A binder at this site on the anti-sigma factor antagonist from Gemmobacter faced a mixed chemical problem. The largely helical surface set leucine, isoleucine and valine side chains among small hydroxyl groups and basic residues, so nonpolar surface had to be covered without stranding the polar groups beside it.

Target sequence: MHFATHILNGITFVTPDAARLDASTAPALREMLVGCLDAGAQSVVLDLTGVTFLDSSALGALIAAAKRAGRNGPFAVCGVQPAVARLFALTHMDRVFTVHPSKAEALARSTA

Starting design, a 94-residue minibinder: SELERKFREALKKYSNDPEVRAAILQLLDLVKKFEKGEITDEELKRQARAMVDEIFDDREDKEELKELVRIILGLIASGNSERVIEMVEKAFEQ

Predicted complex (target, then binder):
């Protein structure tokens, strides 16, 4: 499992190179997201545009990142596909981290 | 049963909590793997414990949530996996 990272307008976008995030990828996902935050990234957005499946193990990694960032902190996700959106709705993840419809909206929200 | 009653009470208290919902779904995924023979009972318990430590570590009610996980595992160990799944699905419809 590999992640592309790109900084745009002070936002660190993390993009998985896989369509599925599950128990086999959850540790690497957590390490990447928490690592960006520990390194002092001002804003971290996980780009889920290419992700068609995310299970509850991967959800734990997102929760860990959100907790490291703190309430209303610099961690969000974007590009959520329908299957992942259903999981986020089922688990009330919008109460845990910010969800943007797209990378473009995540960029727009970060500019003054 | 006593475990079922305790589980129902905990679901009533916690079913709208995002972290608890995520933890319960992860636990049920682990149980499905265990029932398919993909992981052992020991691996199920180990991964359930790791999940509790990861998700609930910063919570004031962590000990109560550990007990919830023990109740679920106890129900599964006594052959009540279908009942546990049914109760969770019903609770999460709220």
């Amino acid at each position: 499992m590999h992640f592309a990272t790109h900084i745009l307008n002070g936002i660190t976008f993390v993009t998985p190179d896989a369509a599925r995030l599950d128990a086999s990828t959850a540790p690497a996902l957590r390490e990447m997201l928490v690592g960006c935050l520990d390194a002092g990234a001002q804003s971290v957005v996980l780009d889920l545009t290419g992700v068609t499946f995310l299970d509850s193990s991967a959800l734990g990694a997102l929760i860990a990142a959100a907790k490291r960032a703190g309430r209303n902190g610099p961690f969000a996700v974007c590009g959520v596909q329908p299957a992942v959106a259903r999981l986020f709705a089922l688990t009330h993840m919008d109460r845990v981290f910010t969800v943007h419809p797209s990378k473009a909206e995540a960029l727009a929200r970060s500019t003054a | 049963s006593e475990l079922e009653r305790k589980f129902r009470e905990a679901l009533k208290k916690y079913s709208n909590d995002p972290e608890v919902r995520a933890a319960i779904l992860q636990l049920l995924d682990l149980v499905k793997k265990f029932e398919k023979g993909e992981i052992t009972d020991e691996e199920l318990k180990r991964q359930a414990r790791a999940m509790v430590d990861e998700i609930f570590d910063d919570r004031e009610d962590k000990e109560e949530l550990k007990e919830l996980v023990r109740i679920i595992l106890g129900l599964i160990a006594s052959g009540n996996s279908e009942r546990v799944i049914e109760m969770v699905e019903k609770a999460f419809e709220q």

All structures and changes in binding reported here were computed, and none was measured. Each variant carried replacements in the binder and was compared with the incumbent, the best design up to that point.

## Variant 1

Glu19 to Tyr and Asp29 to Ser altered the binder's second helix. Glu19 had lain against target Ile63 and formed a salt bridge with target Lys67, while Asp29 had hydrogen-bonded to target Ser56. The predicted grip on the target tightened greatly, and this variant became the incumbent.

Tyr19 contacted target Ile63, Lys67 and Val96, whereas Ser29 only grazed Ser56. The binder's Glu54 gained a backbone hydrogen bond to Lys67. An aromatic ring plausibly covered this largely nonpolar patch better than a carboxylate, although the two replacements were not separated.

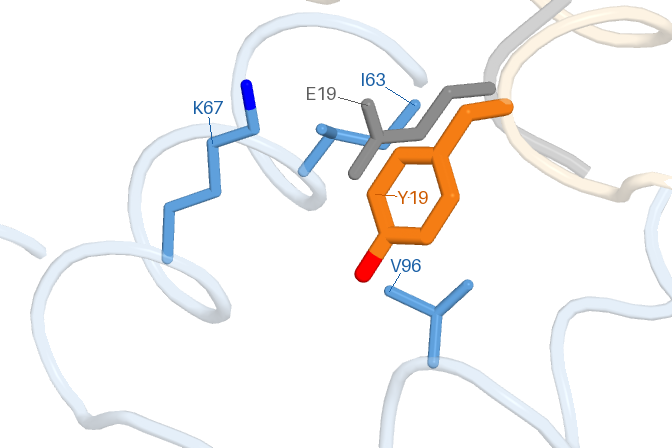
Glu19 to Tyr beside target Ile63, Lys67 and Val96, with the old side chain gray, the new one orange and target residues blue. Only one of the repeated predictions is pictured each time, with dashes for its possible hydrogen bonds; the text follows the consensus of the predictions, so the two can differ.

## Variant 2

Leu25 to Val was paired with Gln26 to Arg. Leu25 had rested on target Leu90, and Gln26 had only brushed target Ser56 and Ser57. Binding was predicted to be about unchanged, and the incumbent stayed.

Val25 kept the Leu90 contact and Arg26 lay against Ser56. The smaller aliphatic residue apparently sufficed, and the arginine found no charged partner.

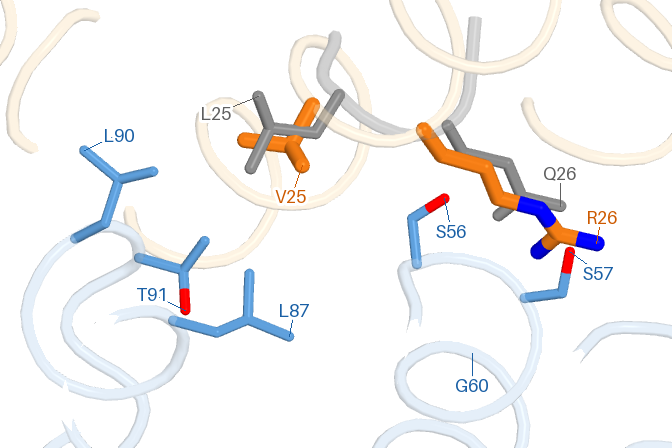
Leu25 to Val and Gln26 to Arg near target Ser56, Ser57, Leu87 and Leu90.

## Variant 3

Gln26 to Asp accompanied Glu54 to Gln. Gln26 had skimmed the two target serines, while Glu54, in the third helix, had a salt bridge to target Arg30 and its backbone bond to Lys67. With these replacements, the complex was expected to be far less stable.

No reliable binding geometry emerged. Glutamine preserved the size of glutamate but not its charge, so loss of the Arg30 pairing was a possible cause, as was the new acid at position 26.

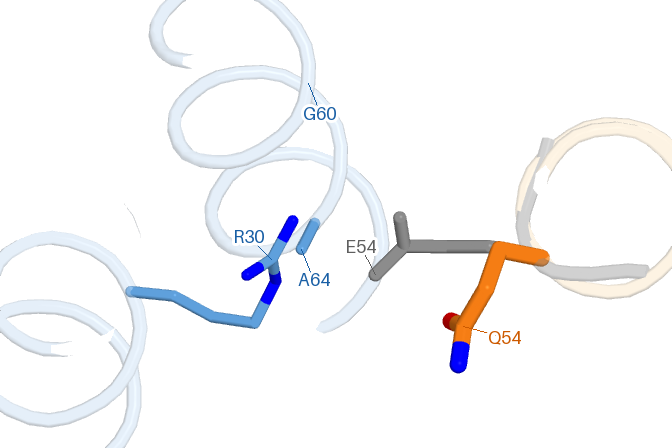
Glu54 to Gln near target Arg30, Gly60 and Ala64, with the variant laid onto the earlier design's pose.

## Variant 4

Pro18 to Gln was combined with Glu54 to Phe. Pro18 had nestled against target His92 and Val96, and Glu54 had engaged target Arg30 and Lys67. Predicted binding strength was far below the incumbent's.

The variant could not be placed with confidence. It had exchanged a compact nonpolar ring for a flexible polar chain and an acid for an aromatic group, and either could have been responsible.

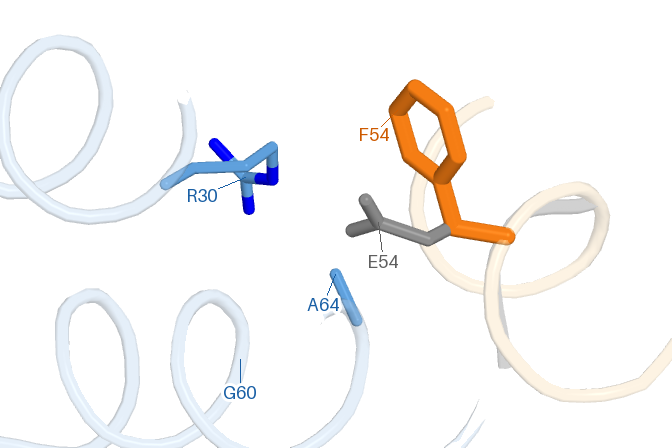
Glu54 to Phe near target Arg30, Gly60 and Ala64, with the variant superposed on the earlier design's pose.

## Variant 5

Pro18 to Tyr came with Ser29 to Thr. The proline had contacted target His92 and Val96, and the serine had grazed target Ser56. The modelled grip loosened sharply.

The binder shifted, with Tyr18 against target Arg95 and Thr29 against target Leu90. The binder's Arg21 gained a hydrogen bond to His92 but lost its bond to the Leu90 backbone and approached the like charge of Arg95. Tyrosine may have been too large for the proline's place.

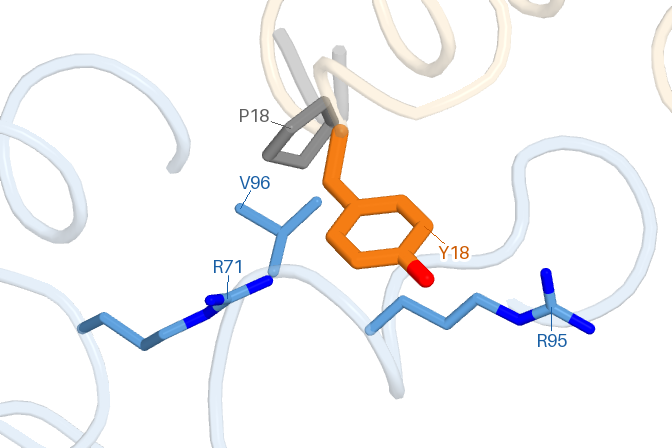
Pro18 to Tyr near target Arg71, Arg95 and Val96, with the old binder laid onto the new pose.

## Variant 6

Arg21 to Met was joined by Phe92 to Gln. Arg21 had hydrogen-bonded to the backbone of target Leu90 and lain along target Thr91 and His92. The binder's Phe92, in its fifth helix, had covered Leu90. The pair was predicted to weaken binding greatly.

No dependable pose was obtained. Methionine could not donate the hydrogen bond, and glutamine was a poor match for leucine, so both sides of the Leu90 contact probably suffered.

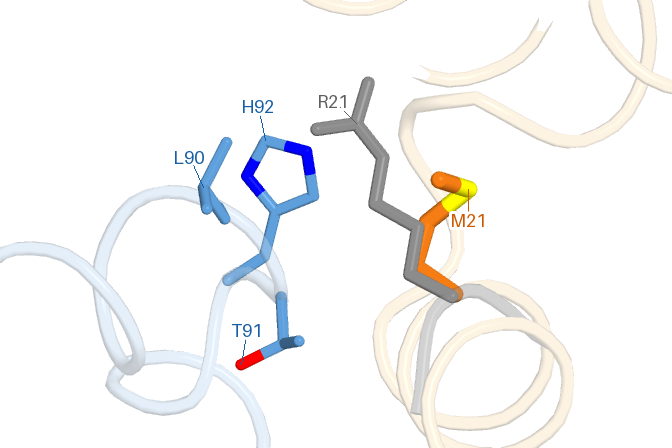
Arg21 to Met beside target Leu90, Thr91 and His92.

## Variant 7

Tyr19 to Asp was made with Glu54 to Ala. Tyr19 had spanned target Ile63, Lys67 and Val96, and Glu54 had paired with target Arg30. The resulting complex was computed to be much less stable.

Its geometry remained uncertain. A short carboxylate was presumably ill suited to the nonpolar patch, and alanine could not form a salt bridge.

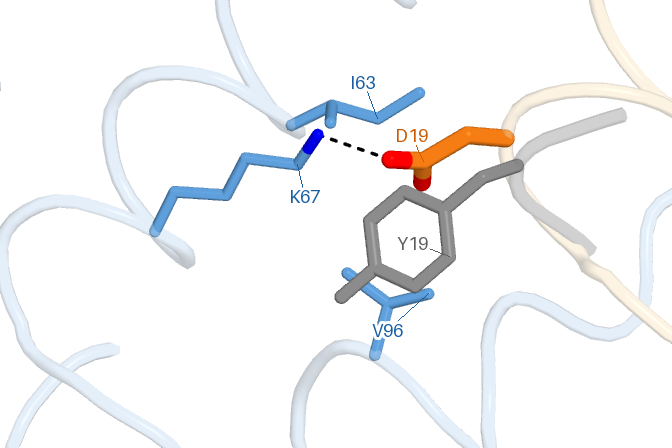
Tyr19 to Asp beside target Ile63, Lys67 and Val96.

## Variant 8

Glu54 to Val and Asp57 to His removed two acids. Glu54 had engaged target Arg30 and Lys67, and Asp57, in the following loop, had lightly touched Lys67. Predicted binding appeared far weaker than for the incumbent.

No convincing arrangement was found. Reduced negative charge opposite two basic target residues was a plausible explanation.

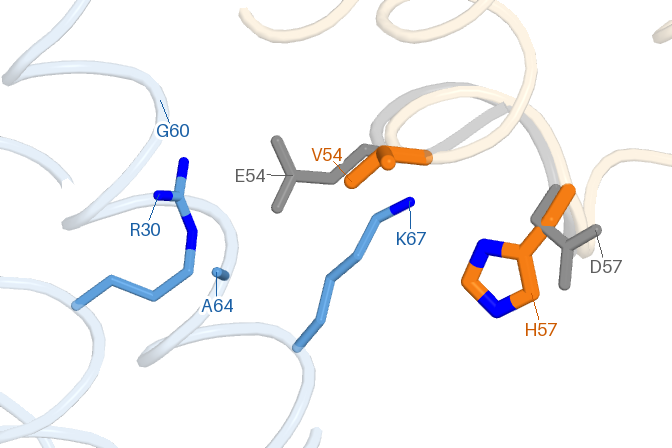
Glu54 to Val and Asp57 to His near target Arg30 and Lys67, with the variant laid onto the earlier design's pose.

## Variant 9

Glu54 to Trp was paired with Asp58 to Glu. The original residues had formed salt bridges with target Arg30 and Lys67, respectively. The predicted hold on the target slackened greatly.

The model gave no trustworthy placement. Because position 58 kept its charge, suspicion fell mainly on position 54, where every substitute tried, small or large, lacked a carboxylate. None of these substitutes was tested alone.

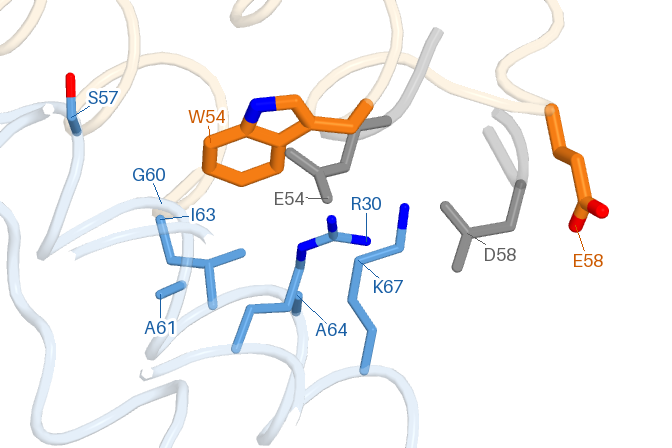
Glu54 to Trp and Asp58 to Glu near target Arg30, Ile63 and Lys67.

## Variant 10

Gln26 to His accompanied Ile55 to Val. Gln26 had brushed target Ser56 and Ser57, and Ile55 had bonded through its backbone to target Lys67. The calculation indicated weaker binding.

His26 hydrogen-bonded to Ser56 and contacted target Leu59 and Thr91. Val55 kept the backbone bond and met target Ile63. However, the pose shifted: the binder's Pro18 left target His92 and Val96, and its Arg21 lost the bond to target Leu90 and neared target Arg95. These costs apparently outweighed the gains.

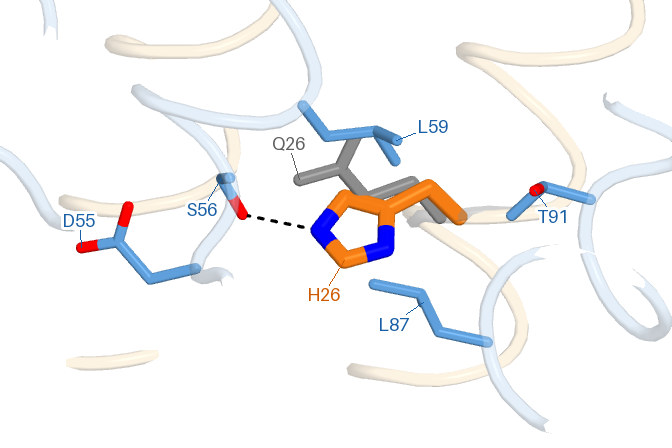
Gln26 to His near target Ser56, Leu59 and Thr91, with the old binder laid onto the new pose.

## Variant 11

Pro18 to Glu was combined with Val69 to Ala. Pro18 had sat against target His92 and Val96, while Val69, in the fourth helix, had no persistent target contact. A far less stable complex was predicted.

The binder's position could not be established. This was consistent with a preference for proline near the start of the second helix, although the smaller residue at 69 might also have disturbed the fold.

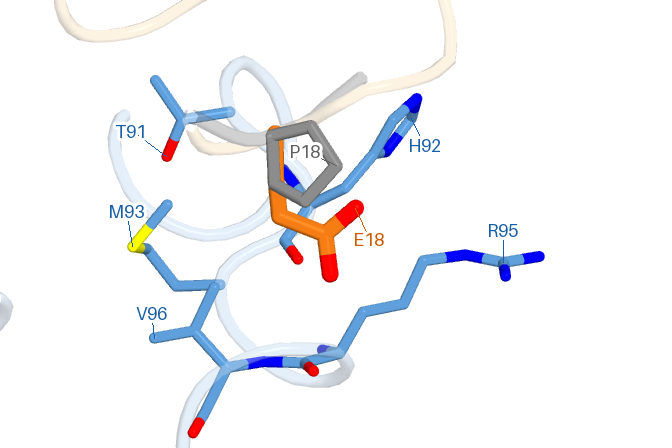
Pro18 to Glu near target His92, Arg95 and Val96, with the variant superposed on the earlier design's pose.

## Variant 12

Gln26 to His was now paired with Ile55 to Trp. As before, Gln26 had skimmed the target serines and Ile55 had offered its backbone to target Lys67. Predicted binding strength exceeded the incumbent's, and both replacements were carried forward.

His26 hydrogen-bonded to target Ser56 and lay against Ser57, and the binder's Ser29 also bonded to Ser56. Trp55 retained the backbone bond and covered target Gly60 and Ile63. Only position 55 differed from variant 10, so tryptophan was favored over valine there, probably because glycine left room for a broad ring against the target helix.

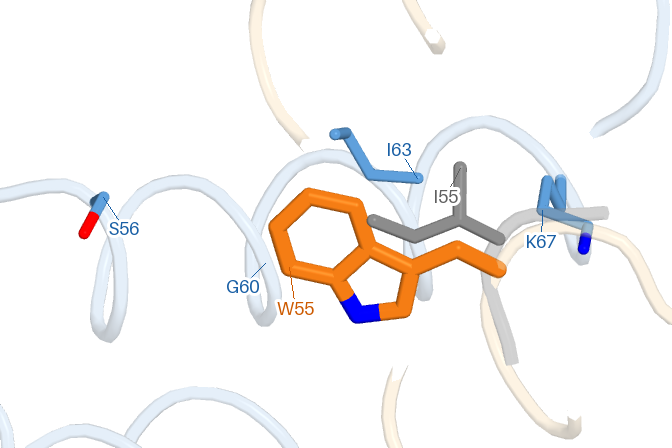
Ile55 to Trp beside target Ser56, Gly60, Ile63 and Lys67.

## Variant 13

Arg21 to Thr came with Asp58 to Gln. Arg21 had bonded to the backbone of target Leu90 and contacted Thr91 and His92, while Asp58 had paired with target Lys67. The computed grip loosened greatly.

Thr21 only grazed its three neighbors, and Gln58 made no lasting contact. The binder's Glu54 and Asp57 also lost interactions with Lys67. Threonine was probably too short to stand in for arginine, and the amide could not sustain a salt bridge.

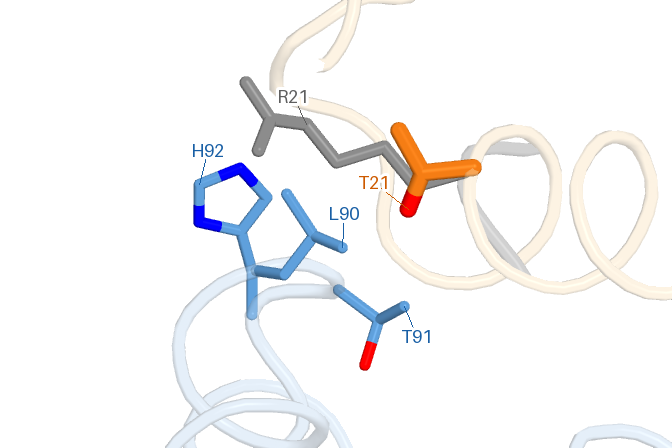
Arg21 to Thr beside target Leu90, Thr91 and His92.

## Variant 14

Leu25 to Val was combined with Ser29 to Asp, which restored the starting residue. Leu25 had rested on target Leu90, and Ser29 had hydrogen-bonded to target Ser56. The pair was predicted to strengthen binding, and the variant became the incumbent.

Both contacts persisted, and the binder's Ala22 settled against target Thr91. Valine may have allowed a closer approach, or aspartate may have been a better hydrogen-bond acceptor. The valine had brought no evident gain in variant 2, so neither replacement could be credited alone.

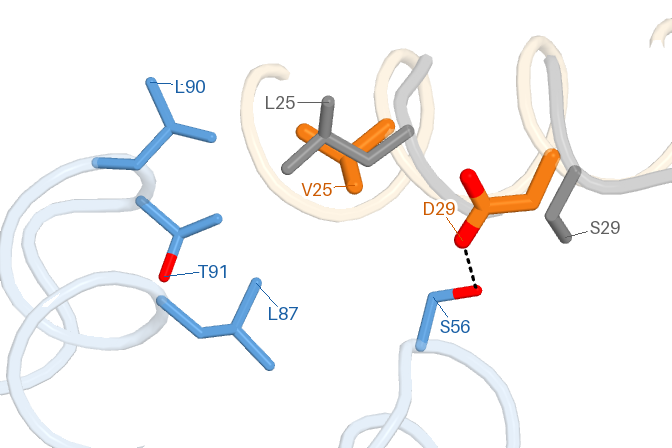
Leu25 to Val and Ser29 to Asp near target Ser56, Leu87, Leu90 and Thr91.

## Variant 15

Asn16 to Asp was made with Leu28 to Ala. Asn16, in a loop, had a backbone hydrogen bond to target Arg95, and Leu28 had no regular target contact. The complex was expected to be much less stable.

Asp16 only brushed target His92 and Arg95, and the binder's Glu54 lost its backbone bond to target Lys67. Ala28 remained off the interface, but removing leucine may have weakened the binder's internal packing.

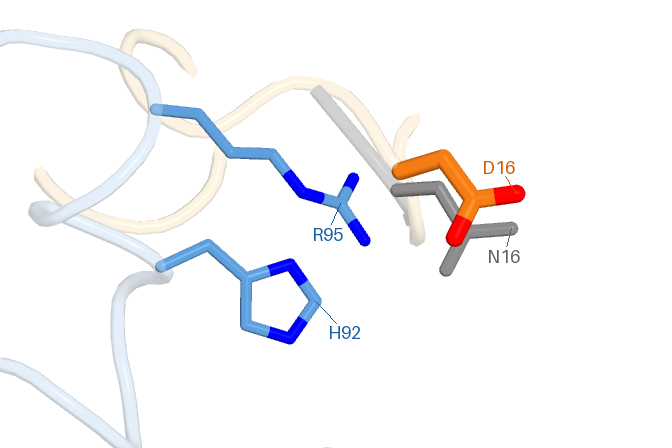
Asn16 to Asp near target His92 and Arg95.

## Variant 16

Asn16 to Asp was next paired with Arg59 to Pro. Asn16 had bonded to target Arg95, while the loop residue Arg59 had no stable target contact. Modelled binding strength fell far below the incumbent's.

Asp16 kept the backbone bond and added a salt bridge to Arg95. However, the binder's Glu54 and Asp58 lost their bonds to target Lys67, and its Phe92 left target Leu90. Proline may have distorted the loop, but both Asp16 variants fared poorly, so the aspartate also remained suspect.

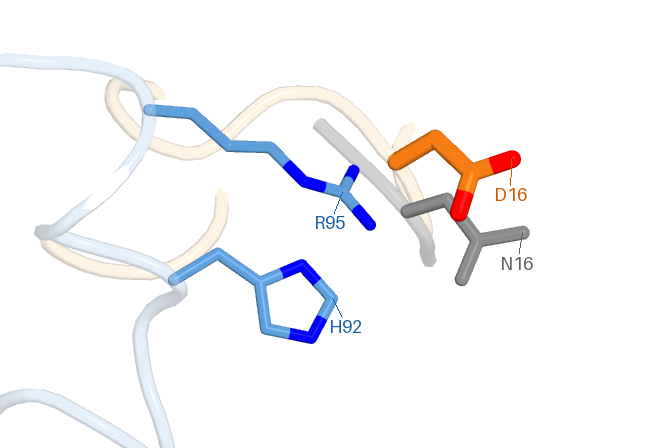
Asn16 to Asp, as modelled alongside Arg59 to Pro, near target His92 and Arg95.

## Variant 17

Phe56 to Ile accompanied Lys66 to Gln. The loop residue Phe56 had lightly touched target Lys67, and the binder's Lys66 had no sustained target contact. The predicted grip loosened.

Direct contacts at both positions were unchanged and did not explain the result. The binder's Asp58 lost its salt bridge to Lys67, possibly because the loop was less well supported.

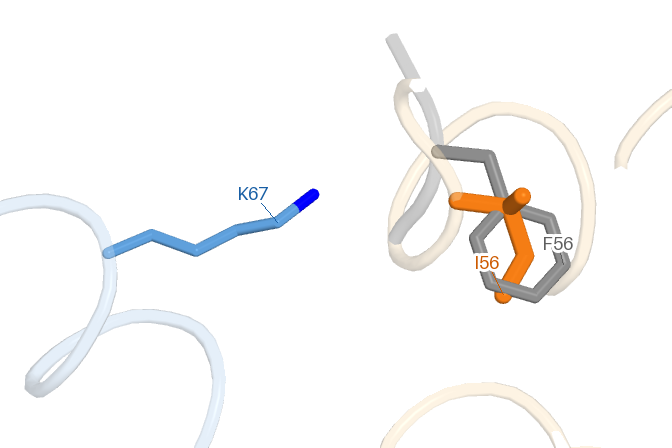
Phe56 to Ile near target Lys67.

## The final design and its target

Variant 14 was the best design overall, with a confidently modelled interface and far stronger predicted binding than the starting design. It retained Glu19 to Tyr, Leu25 to Val, Gln26 to His and Ile55 to Trp.

Final sequence: SELERKFREALKKYSNDPYVRAAIVHLLDLVKKFEKGEITDEELKRQARAMVDEWFDDREDKEELKELVRIILGLIASGNSERVIEMVEKAFEQ

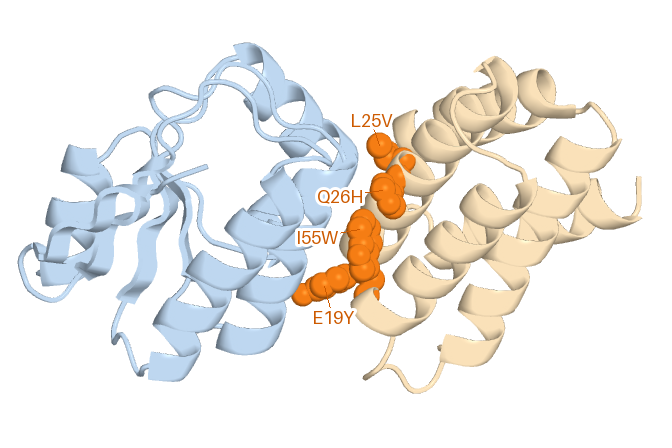
The final complex, with the target pale blue, the binder pale orange and side chains that differ from the start shown as orange spheres.

The predictions favored aromatic residues at binder positions 19 and 55, with tyrosine across target Ile63, Lys67 and Val96 and tryptophan over Gly60 and Ile63. Target Leu90 was best served by nonpolar cover from Val25 and Phe92, with Arg21 reaching its backbone. Compact Pro18 suited target His92 and Val96, and His26 and Asp29 supplied hydrogen bonds to target Ser56. Acids were favored at 54 and 58, with Asp58 pairing with target Lys67, although Glu54's salt bridge to target Arg30 was not among the final contacts. Asn16 was preferred for the backbone bond to target Arg95.

The predictions argued against replacing Pro18, Arg21 or Glu54, placing aspartate at 16 or 19, or altering the binder's loop from 56 to 59, though all of this evidence came from paired replacements. New contacts brought no predicted benefit when they came with a shifted pose that drew Arg21 away from target Leu90 and toward Arg95.